# Nanobody substitutions against a Spirochaetota aromatic ring hydroxylase

Target, the hydroxylase or one domain of it: MAMASDQDIEDALYDVIDPELNMNIVDLGLVYRTHVAEGNIAEVDFTLTYPGCPLGDSIAADIVAQIKKQTDVTEVRANIVWHPPWSHEMMSENARLLMGYPI

Starting nanobody binder, numbered sequentially like the target: EVQLVESGGGLVQPGGSLRLSCAASGRTDTIRTMAWFRQAPGQEREFVAGILWRNGGTLYADSVRGRFTNSRDNSKNTLYLQMNSLRAEDTAVYYCAAATSLVLGFDASWEDFAYWGQGTLVTVSS

This is the structural model for those sequences.
């Protein structure tokens, strides 16, 4: 049985956009962990830029939708996590440059 | 298969600097995350710094933030750790690790890393 690749999961996550910041969640450093578990199940731990952000459910739904659209996984589990707290250091090099943060 | 080889360890006085390197070989196209961990005698392995290989997103342990800088050269498949303002508490064997998935390493995340180097010893002593 062919399982989805870790690259396929990552590529799908680049299409998940945080609508407040208008940037994908991988470049924003919001994706803490990806894993393709037994049974071809994608697991994604992600965070938000601050506690109490109302977009958690909509971003989780978009994670599920994009991974299901772009891969052959049987299930997607998108989990919001809060530790460690997000900081701008987690943003990609290009995102930090675009937003004026130190490299 | 991915192989990792660390280098750059040694003896240095407090306040000094060292630069560690980790050269990756084999199926390096599968690497998504690389990280540094360290282990002092009688202690558990602890996370030091991690970097998302494709985009350069990074995370540091609180104990090293501001003193250590993680960086990569994708054309050489090499991870670097610049260690400044070294302290006796930084004495440890430093391990390079790689994962084939996104893992923004922190607290006990070592189980998510499938590939490990042999370690390089850093001793900070006057």
């Amino acid at each position: 049985m062919a399982m989805a690749s870790d690259q396929d999961i990552e590529d799908a996550l680049y299409d998940v956009i945080d609508p407040e910041l208008n940037m994908n969640i991988v470049d924003l450093g919001l994706v803490y962990r990806t894993h393709v578990a037994e049974g071809n199940i994608a697991e994604v731990d992600f965070t938000l830029t601050y506690p109490g952000c109302p977009l958690g459910d909509s971003i989780a739904a978009d994670i599920v939708a994009q991974i299901k659209k772009q891969t052959d996984v049987t299930e997607v589990r998108a989990n919001i996590v809060w530790h460690p707290p997000w900081s701008h250091e987690m943003m990609s090099e290009n995102a930090r440059l675009l937003m004026g943060y130190p490299i | 298969e991915v192989q990792l080889v660390e280098s750059g360890g040694g003896l240095v006085q407090p306040g000094g600097s060292l630069r560690l390197s980790c050269a990756a070989s084999g199926r390096t196209d599968t690497i998504r995350t690389m990280a540094w961990f360290r282990q002092a005698p009688g202690q558990e392995r602890e996370f030091v710094a991690g970097i998302l290989w494709r985009n350069g997103g990074t995370l540091y342990a609180d104990s090293v933030r501001g003193r250590f800088t993680n960086s990569r050269d994708n054309s050489k498949n090499t991870l670097y750790l610049q260690m400044n303002s070294l302290r006796a508490e930084d004495t440890a064997v430093y391990y390079c690790a790689a994962a084939t998935s996104l893992v923004l390493g922190f607290d006990a995340s070592w189980e998510d890393f499938a590939y490990w180097g042999q370690g390089t010893l850093v001793t900070v002593s006057s």

All structures and binding outcomes here are computed predictions, not measurements.

## R32Q/D107Y

In the binder's CDR1, R32 hydrogen-bonds to target Q7 and forms a salt bridge with E10; in CDR3, D107 hydrogen-bonds to target H83. The predicted call for R32Q/D107Y is little difference, so the starting sequence remains the parent.

Q32 lies against target D6 and E10, while Y107 reaches target R33 and D45. These new contacts may offset the lost ones.

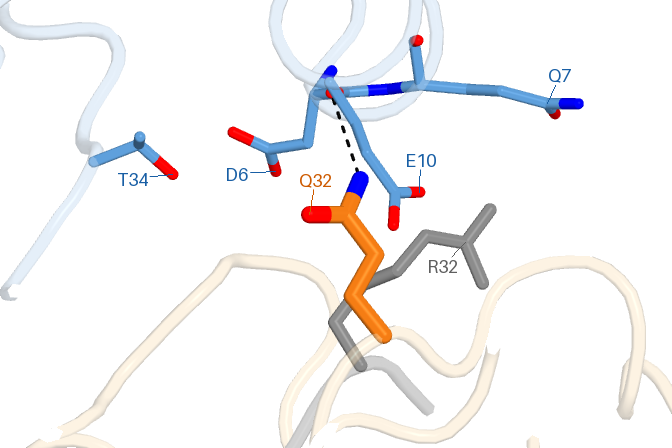
R32Q beside target D6, Q7 and E10, with the old side chain gray, the new one orange and target residues blue. In every panel, a dashed line is a polar contact in that particular model; the text goes by what most predictions agree on, which may be fewer bonds.

## G57R/S101Y

G57 in CDR2 grazes target E89–S92 and R96, while S101 in CDR3 rests on target D6 and hydrogen-bonds to the T34 backbone. The modelled complex with G57R/S101Y is likely far looser than with the parent sequence.

No reliable binding position emerges. Either large side chain could crowd the interface.

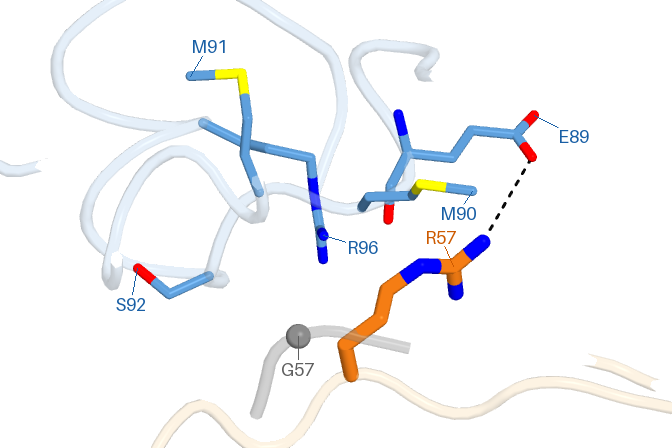
G57R beside target E89–S92 and R96.

## R54I/L102F/L104P/F106W

R54 in CDR2 forms salt bridges with target E10 and D11. In CDR3, L102 contacts target E10, V31 and T34, L104 pairs backbones with target Y32, and F106 skims target P84. Predicted binding after these substitutions is far worse than the parent's.

I54 cannot form salt bridges, W106 finds no steady partner, and the backbone bonds from 102 and 104 disappear. Proline lacks an amide hydrogen, so it plausibly disrupts pairing with the target strand.

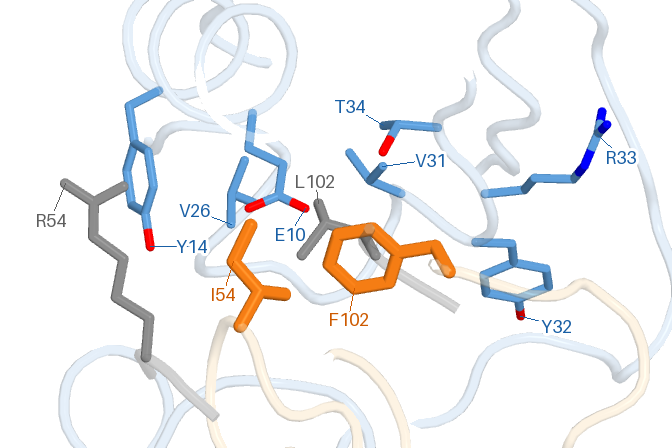
L102F and R54I near target E10, Y14, V26 and V31–T34.

## G57Q/L104I

Consider G57Q/L104I, which replaces the lightly touching glycine and a leucine resting on target M90. It is predicted to worsen binding.

Q57 hydrogen-bonds to the target M90 backbone, and I104 still pairs with target Y32. However, binder N55 and T58 lose their backbone bonds to target E93 and E89, suggesting that a side chain at 57 displaces CDR2.

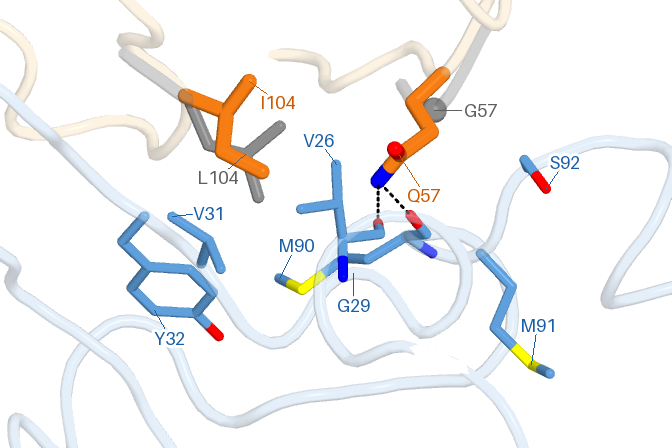
G57Q and L104I near target V31, Y32 and M90–S92.

## T30I/F106G

T30 in CDR1 has no steady target contact, and F106 only brushes target P84. For T30I/F106G, the predicted call is better, and this variant becomes the parent sequence.

Neither new residue makes a steady contact, and binder D107 loses its bond to target H83. The contacts do not explain the gain, though glycine might let CDR3 settle more easily.

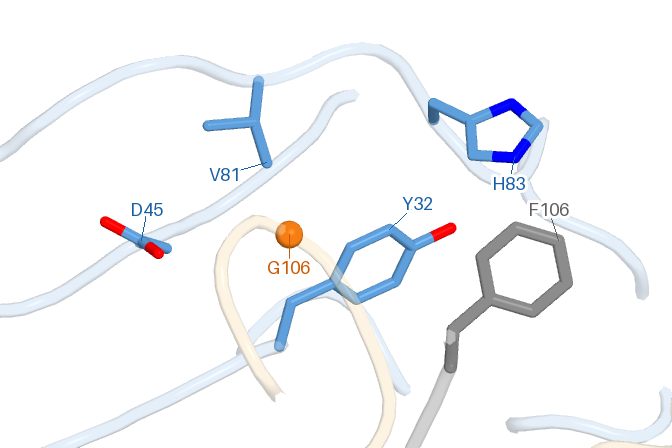
F106G near target Y32, D45 and H83, with the old binder overlaid on the new pose.

## S101Q/V103L

S101 touches target D6 and T34, while V103, also in CDR3, scarcely reaches target Y32. The complex bearing S101Q/V103L is predicted to be tighter than the parent's, and both substitutions carry forward.

Q101 gives up a hydrogen bond but lies against target D6 and T34, and L103 meets target R33. The longer side chains probably cover the strand better, although their contributions cannot be separated.

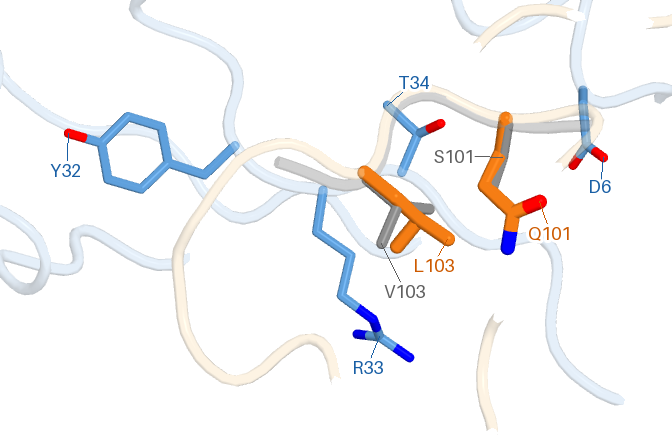
S101Q and V103L beside target D6 and Y32–T34.

## T58V/L59W

In CDR2, T58 pairs backbones with target E89, and L59 sits against target P84 and M90. Binding after T58V/L59W is computed to be worse than the parent's.

V58 preserves the backbone bond, while W59 retains target M90 but loses P84. The cost could lie in the bulky ring or in removing threonine's hydroxyl.

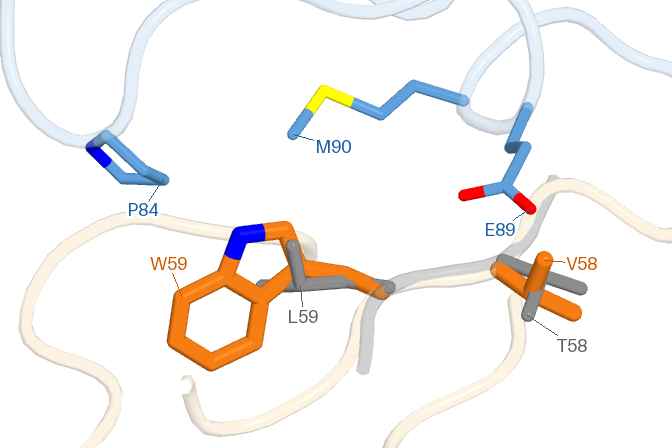
T58V and L59W beside target P84, E89 and M90.

## R54K/N55T/G57S/L103F

In the parent, R54 only grazes target Q7, N55 contacts target S92 and E93, G57 skirts target E89–S92, and L103 leans on target R33. Together, these substitutions are predicted to weaken binding greatly.

K54, T55 and F103 keep similar contacts, and S57 adds hydrogen bonds to the target M90 and S92 backbones. Elsewhere, binder T100 loses its bond to target D6, and binder L59 leaves target M90. Even serine may be too much at 57, though no substitution is isolated.

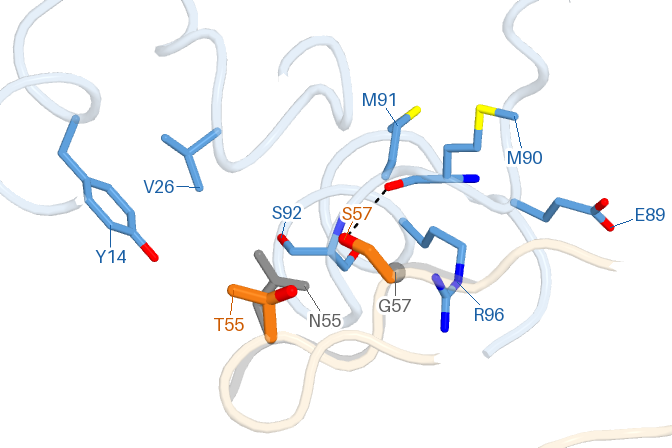
G57S and N55T near target Y14, V26 and E89–S92.

## L103W/G106M

L103 contacts target R33, and G106 lies just within reach of target P84. The prediction for L103W/G106M is worse binding than the parent's.

W103 stays on target R33 and M106 settles against P84, but binder R32 loses its bond to target Q7, and binder L59 leaves target M90. Extra bulk in CDR3 may shift the neighboring loops.

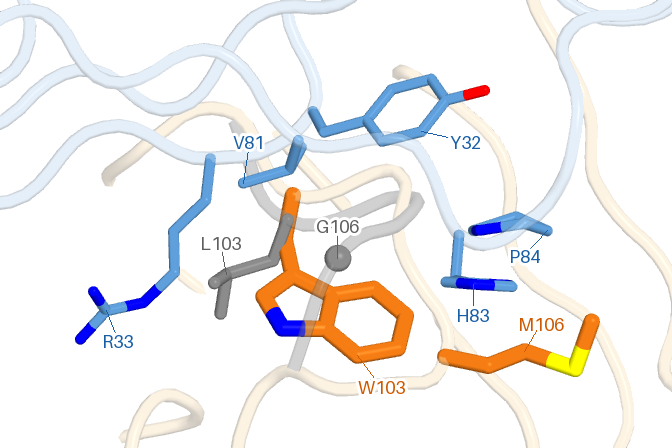
L103W and G106M near target R33, H83 and P84.

## R32H/G57H/Q101N/L102N

R32 bonds to target Q7 and E10, G57 borders target E89–S92, Q101 covers target D6 and T34, and L102 nestles among target E10, V26, V31 and T34. This variant's complex is expected to be far looser than the parent's.

It has no dependable modelled arrangement. Polar asparagine at 102 seems poorly suited to a site lined with valines, and histidine at 57 may add crowding.

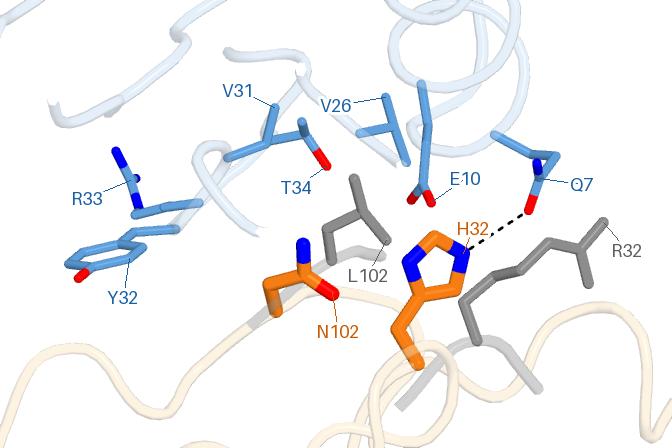
L102N and R32H near target Q7, E10, V26 and V31–T34.

## G56S/L102Y/L103V/L104I

G56 in CDR2 lightly touches the target around E89 and E93, while L102, L103 and L104 run along the target's Y32–T34 strand. Modelled binding after these substitutions is far worse than the parent's.

Y102 hydrogen-bonds to target E10 and strand pairing survives, but binder N55, T58 and R65 lose bonds to target E93 and E89. Either S56 or the reshaped CDR3 could be pulling that side away.

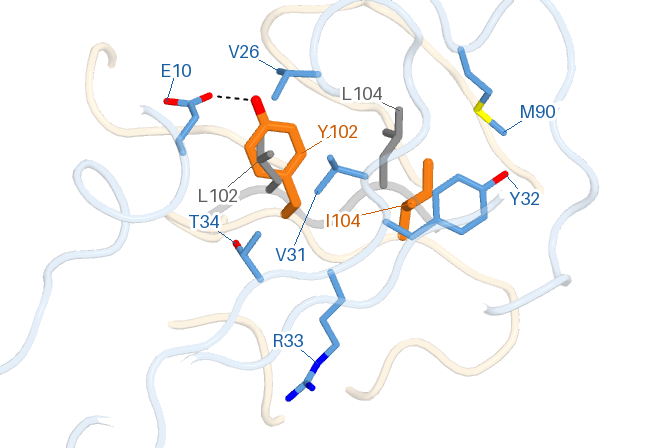
L102Y and L104I near target E10, V31–T34 and M90.

## R54V/L102K/L103V/G106S

Consider R54V/L102K/L103V/G106S. R54 and G106 make only glancing contacts, L102 occupies the site by target V26 and V31, and L103 lies on target R33. The substitutions are predicted to worsen binding sharply.

No convincing complex results. Placing lysine's charge against the valines is a plausible cause, even with acidic target E10 nearby.

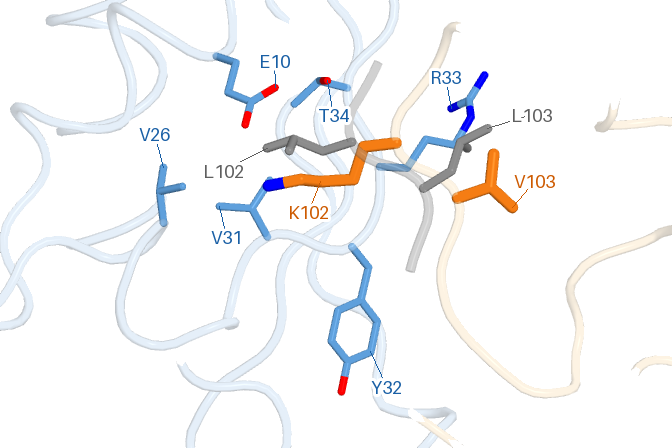
L102K and L103V near target E10, V26 and V31–T34.

## D29S/R32S/L59R/A108I

D29 in CDR1 and A108 in CDR3 lack steady contacts; R32 engages target Q7 and E10, and L59 touches target P84 and M90. The computed call is better, making this variant the parent sequence.

The S29 backbone hydrogen-bonds to target Q7, S32 bonds to target E10, R59 keeps target P84, and I108 grazes target R33. Binder R54 regains its salt bridge with target D11, and both R54 and N55 engage target Y14. A smaller residue at 32 may let CDR2 approach this helix, though the credit belongs to the group.

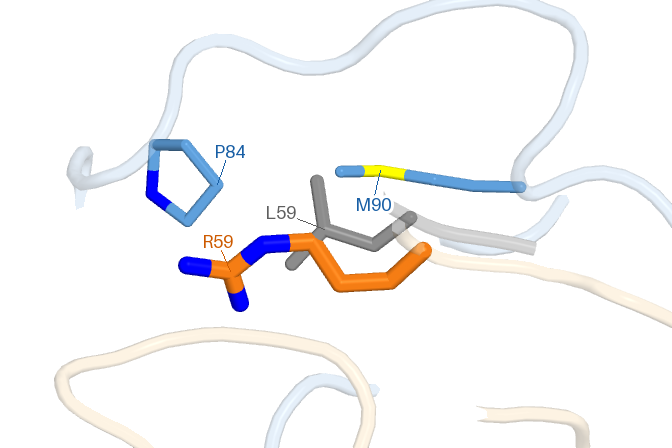
L59R beside target P84 and M90.

## L104A/G105M

L104 rests on target G29 and M90, and both it and G105 form backbone bonds with target Y32. The complex bearing L104A/G105M is predicted to be much looser than the parent's.

The binder docks differently, with both bonds gone and M105 against target E89. Removing leucine's nonpolar surface while enlarging the glycine probably unseats CDR3.

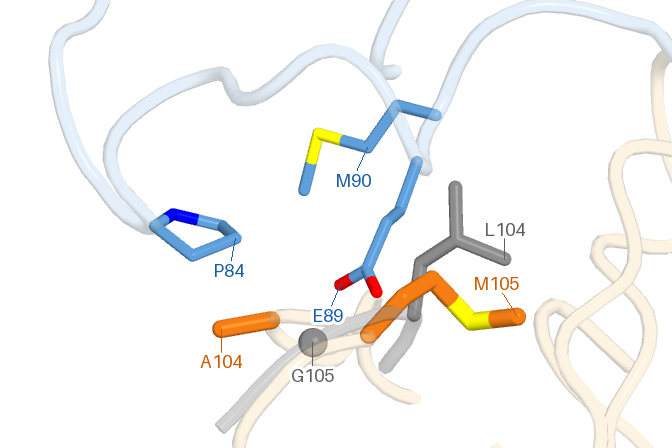
L104A and G105M near target P84, E89 and M90, with the old binder overlaid on the new pose.

## I30N/N55H

I30 just reaches target Q7. N55 hydrogen-bonds to target Y14, D27 and the backbones of V26 and E93. Predicted binding after I30N/N55H is on par with the parent's, and the parent is retained.

N30 remains peripheral. H55 loses the bonds to target Y14 and D27 but keeps the other two, and its ring packs against V26, perhaps compensating.

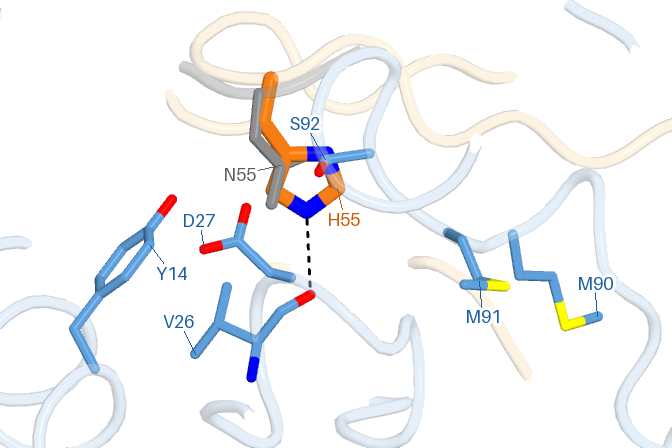
N55H near target Y14, V26, D27 and S92.

## N55Q/L103F/D107E/D112S

N55 holds that same network, L103 touches target R33, D107 bonds to target H83, and D112 in CDR3 forms a salt bridge with target R33. Replacing them as a group is expected to worsen binding.

F103 stays on target R33, but Q55 loses the bonds to target Y14, V26 and D27, and neither E107 nor S112 holds a steady contact. The longer side chains at 55 and 107 may overshoot their partners, and serine cannot supply the lost charge.

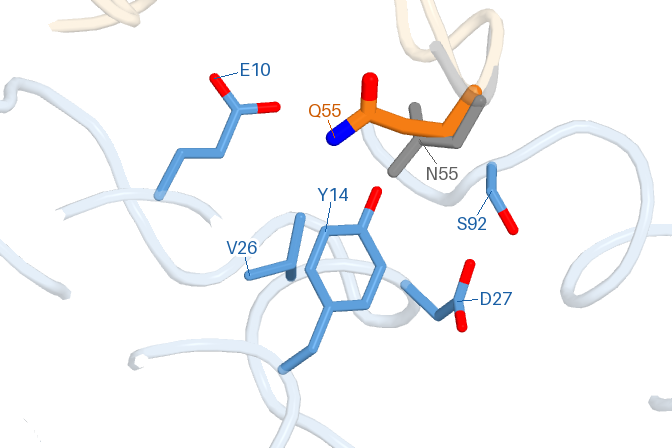
N55Q near target Y14, V26, D27 and S92.

## The best design and what the target favors

The best design combines D29S/T30I/R32S/L59R/S101Q/V103L/F106G/A108I and is predicted to bind far better than the start, with a confidently modelled interface: EVQLVESGGGLVQPGGSLRLSCAASGRTSIISTMAWFRQAPGQEREFVAGILWRNGGTRYADSVRGRFTNSRDNSKNTLYLQMNSLRAEDTAVYYCAAATQLLLGGDISWEDFAYWGQGTLVTVSS

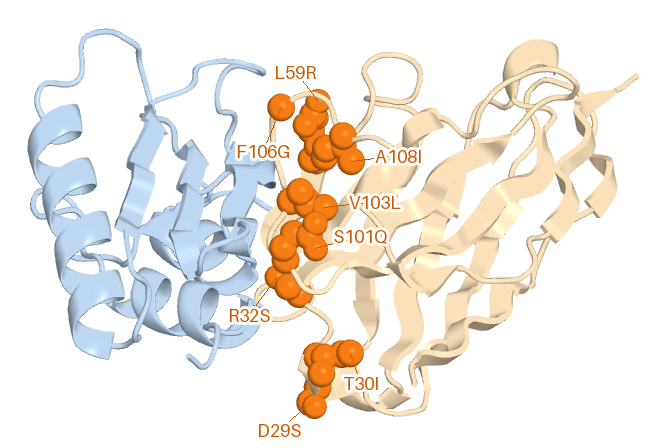
The final complex, with the target pale blue, the binder pale orange and changed side chains as orange spheres.

The predictions favor a CDR3 whose backbone pairs with the target strand, through L102 at target T34 and L104 and G105 at target Y32. Leucine suits 102, beside target V31, and 104, against target M90. Glutamine at 101 and leucine at 103 improve predicted binding together, while G106 bonds to the target H83 backbone.

Around this core, the predictions favor complementary polar groups: binder S32 at target E10, R54 at target D11, T100 at target D6, D107 at target H83 and D112 at target R33. Framework R65 and R72 meet target E89 and E93. Binder N55 and T58 secure CDR2 with backbone bonds, and histidine appears tolerable at 55.

The predictions discourage replacing binder G57, L102 or L104, or placing aromatic rings at 103. Every such variant fares worse, although each carries other substitutions too. Added contacts seem to help little when they cost the backbone bonds holding the loops in place.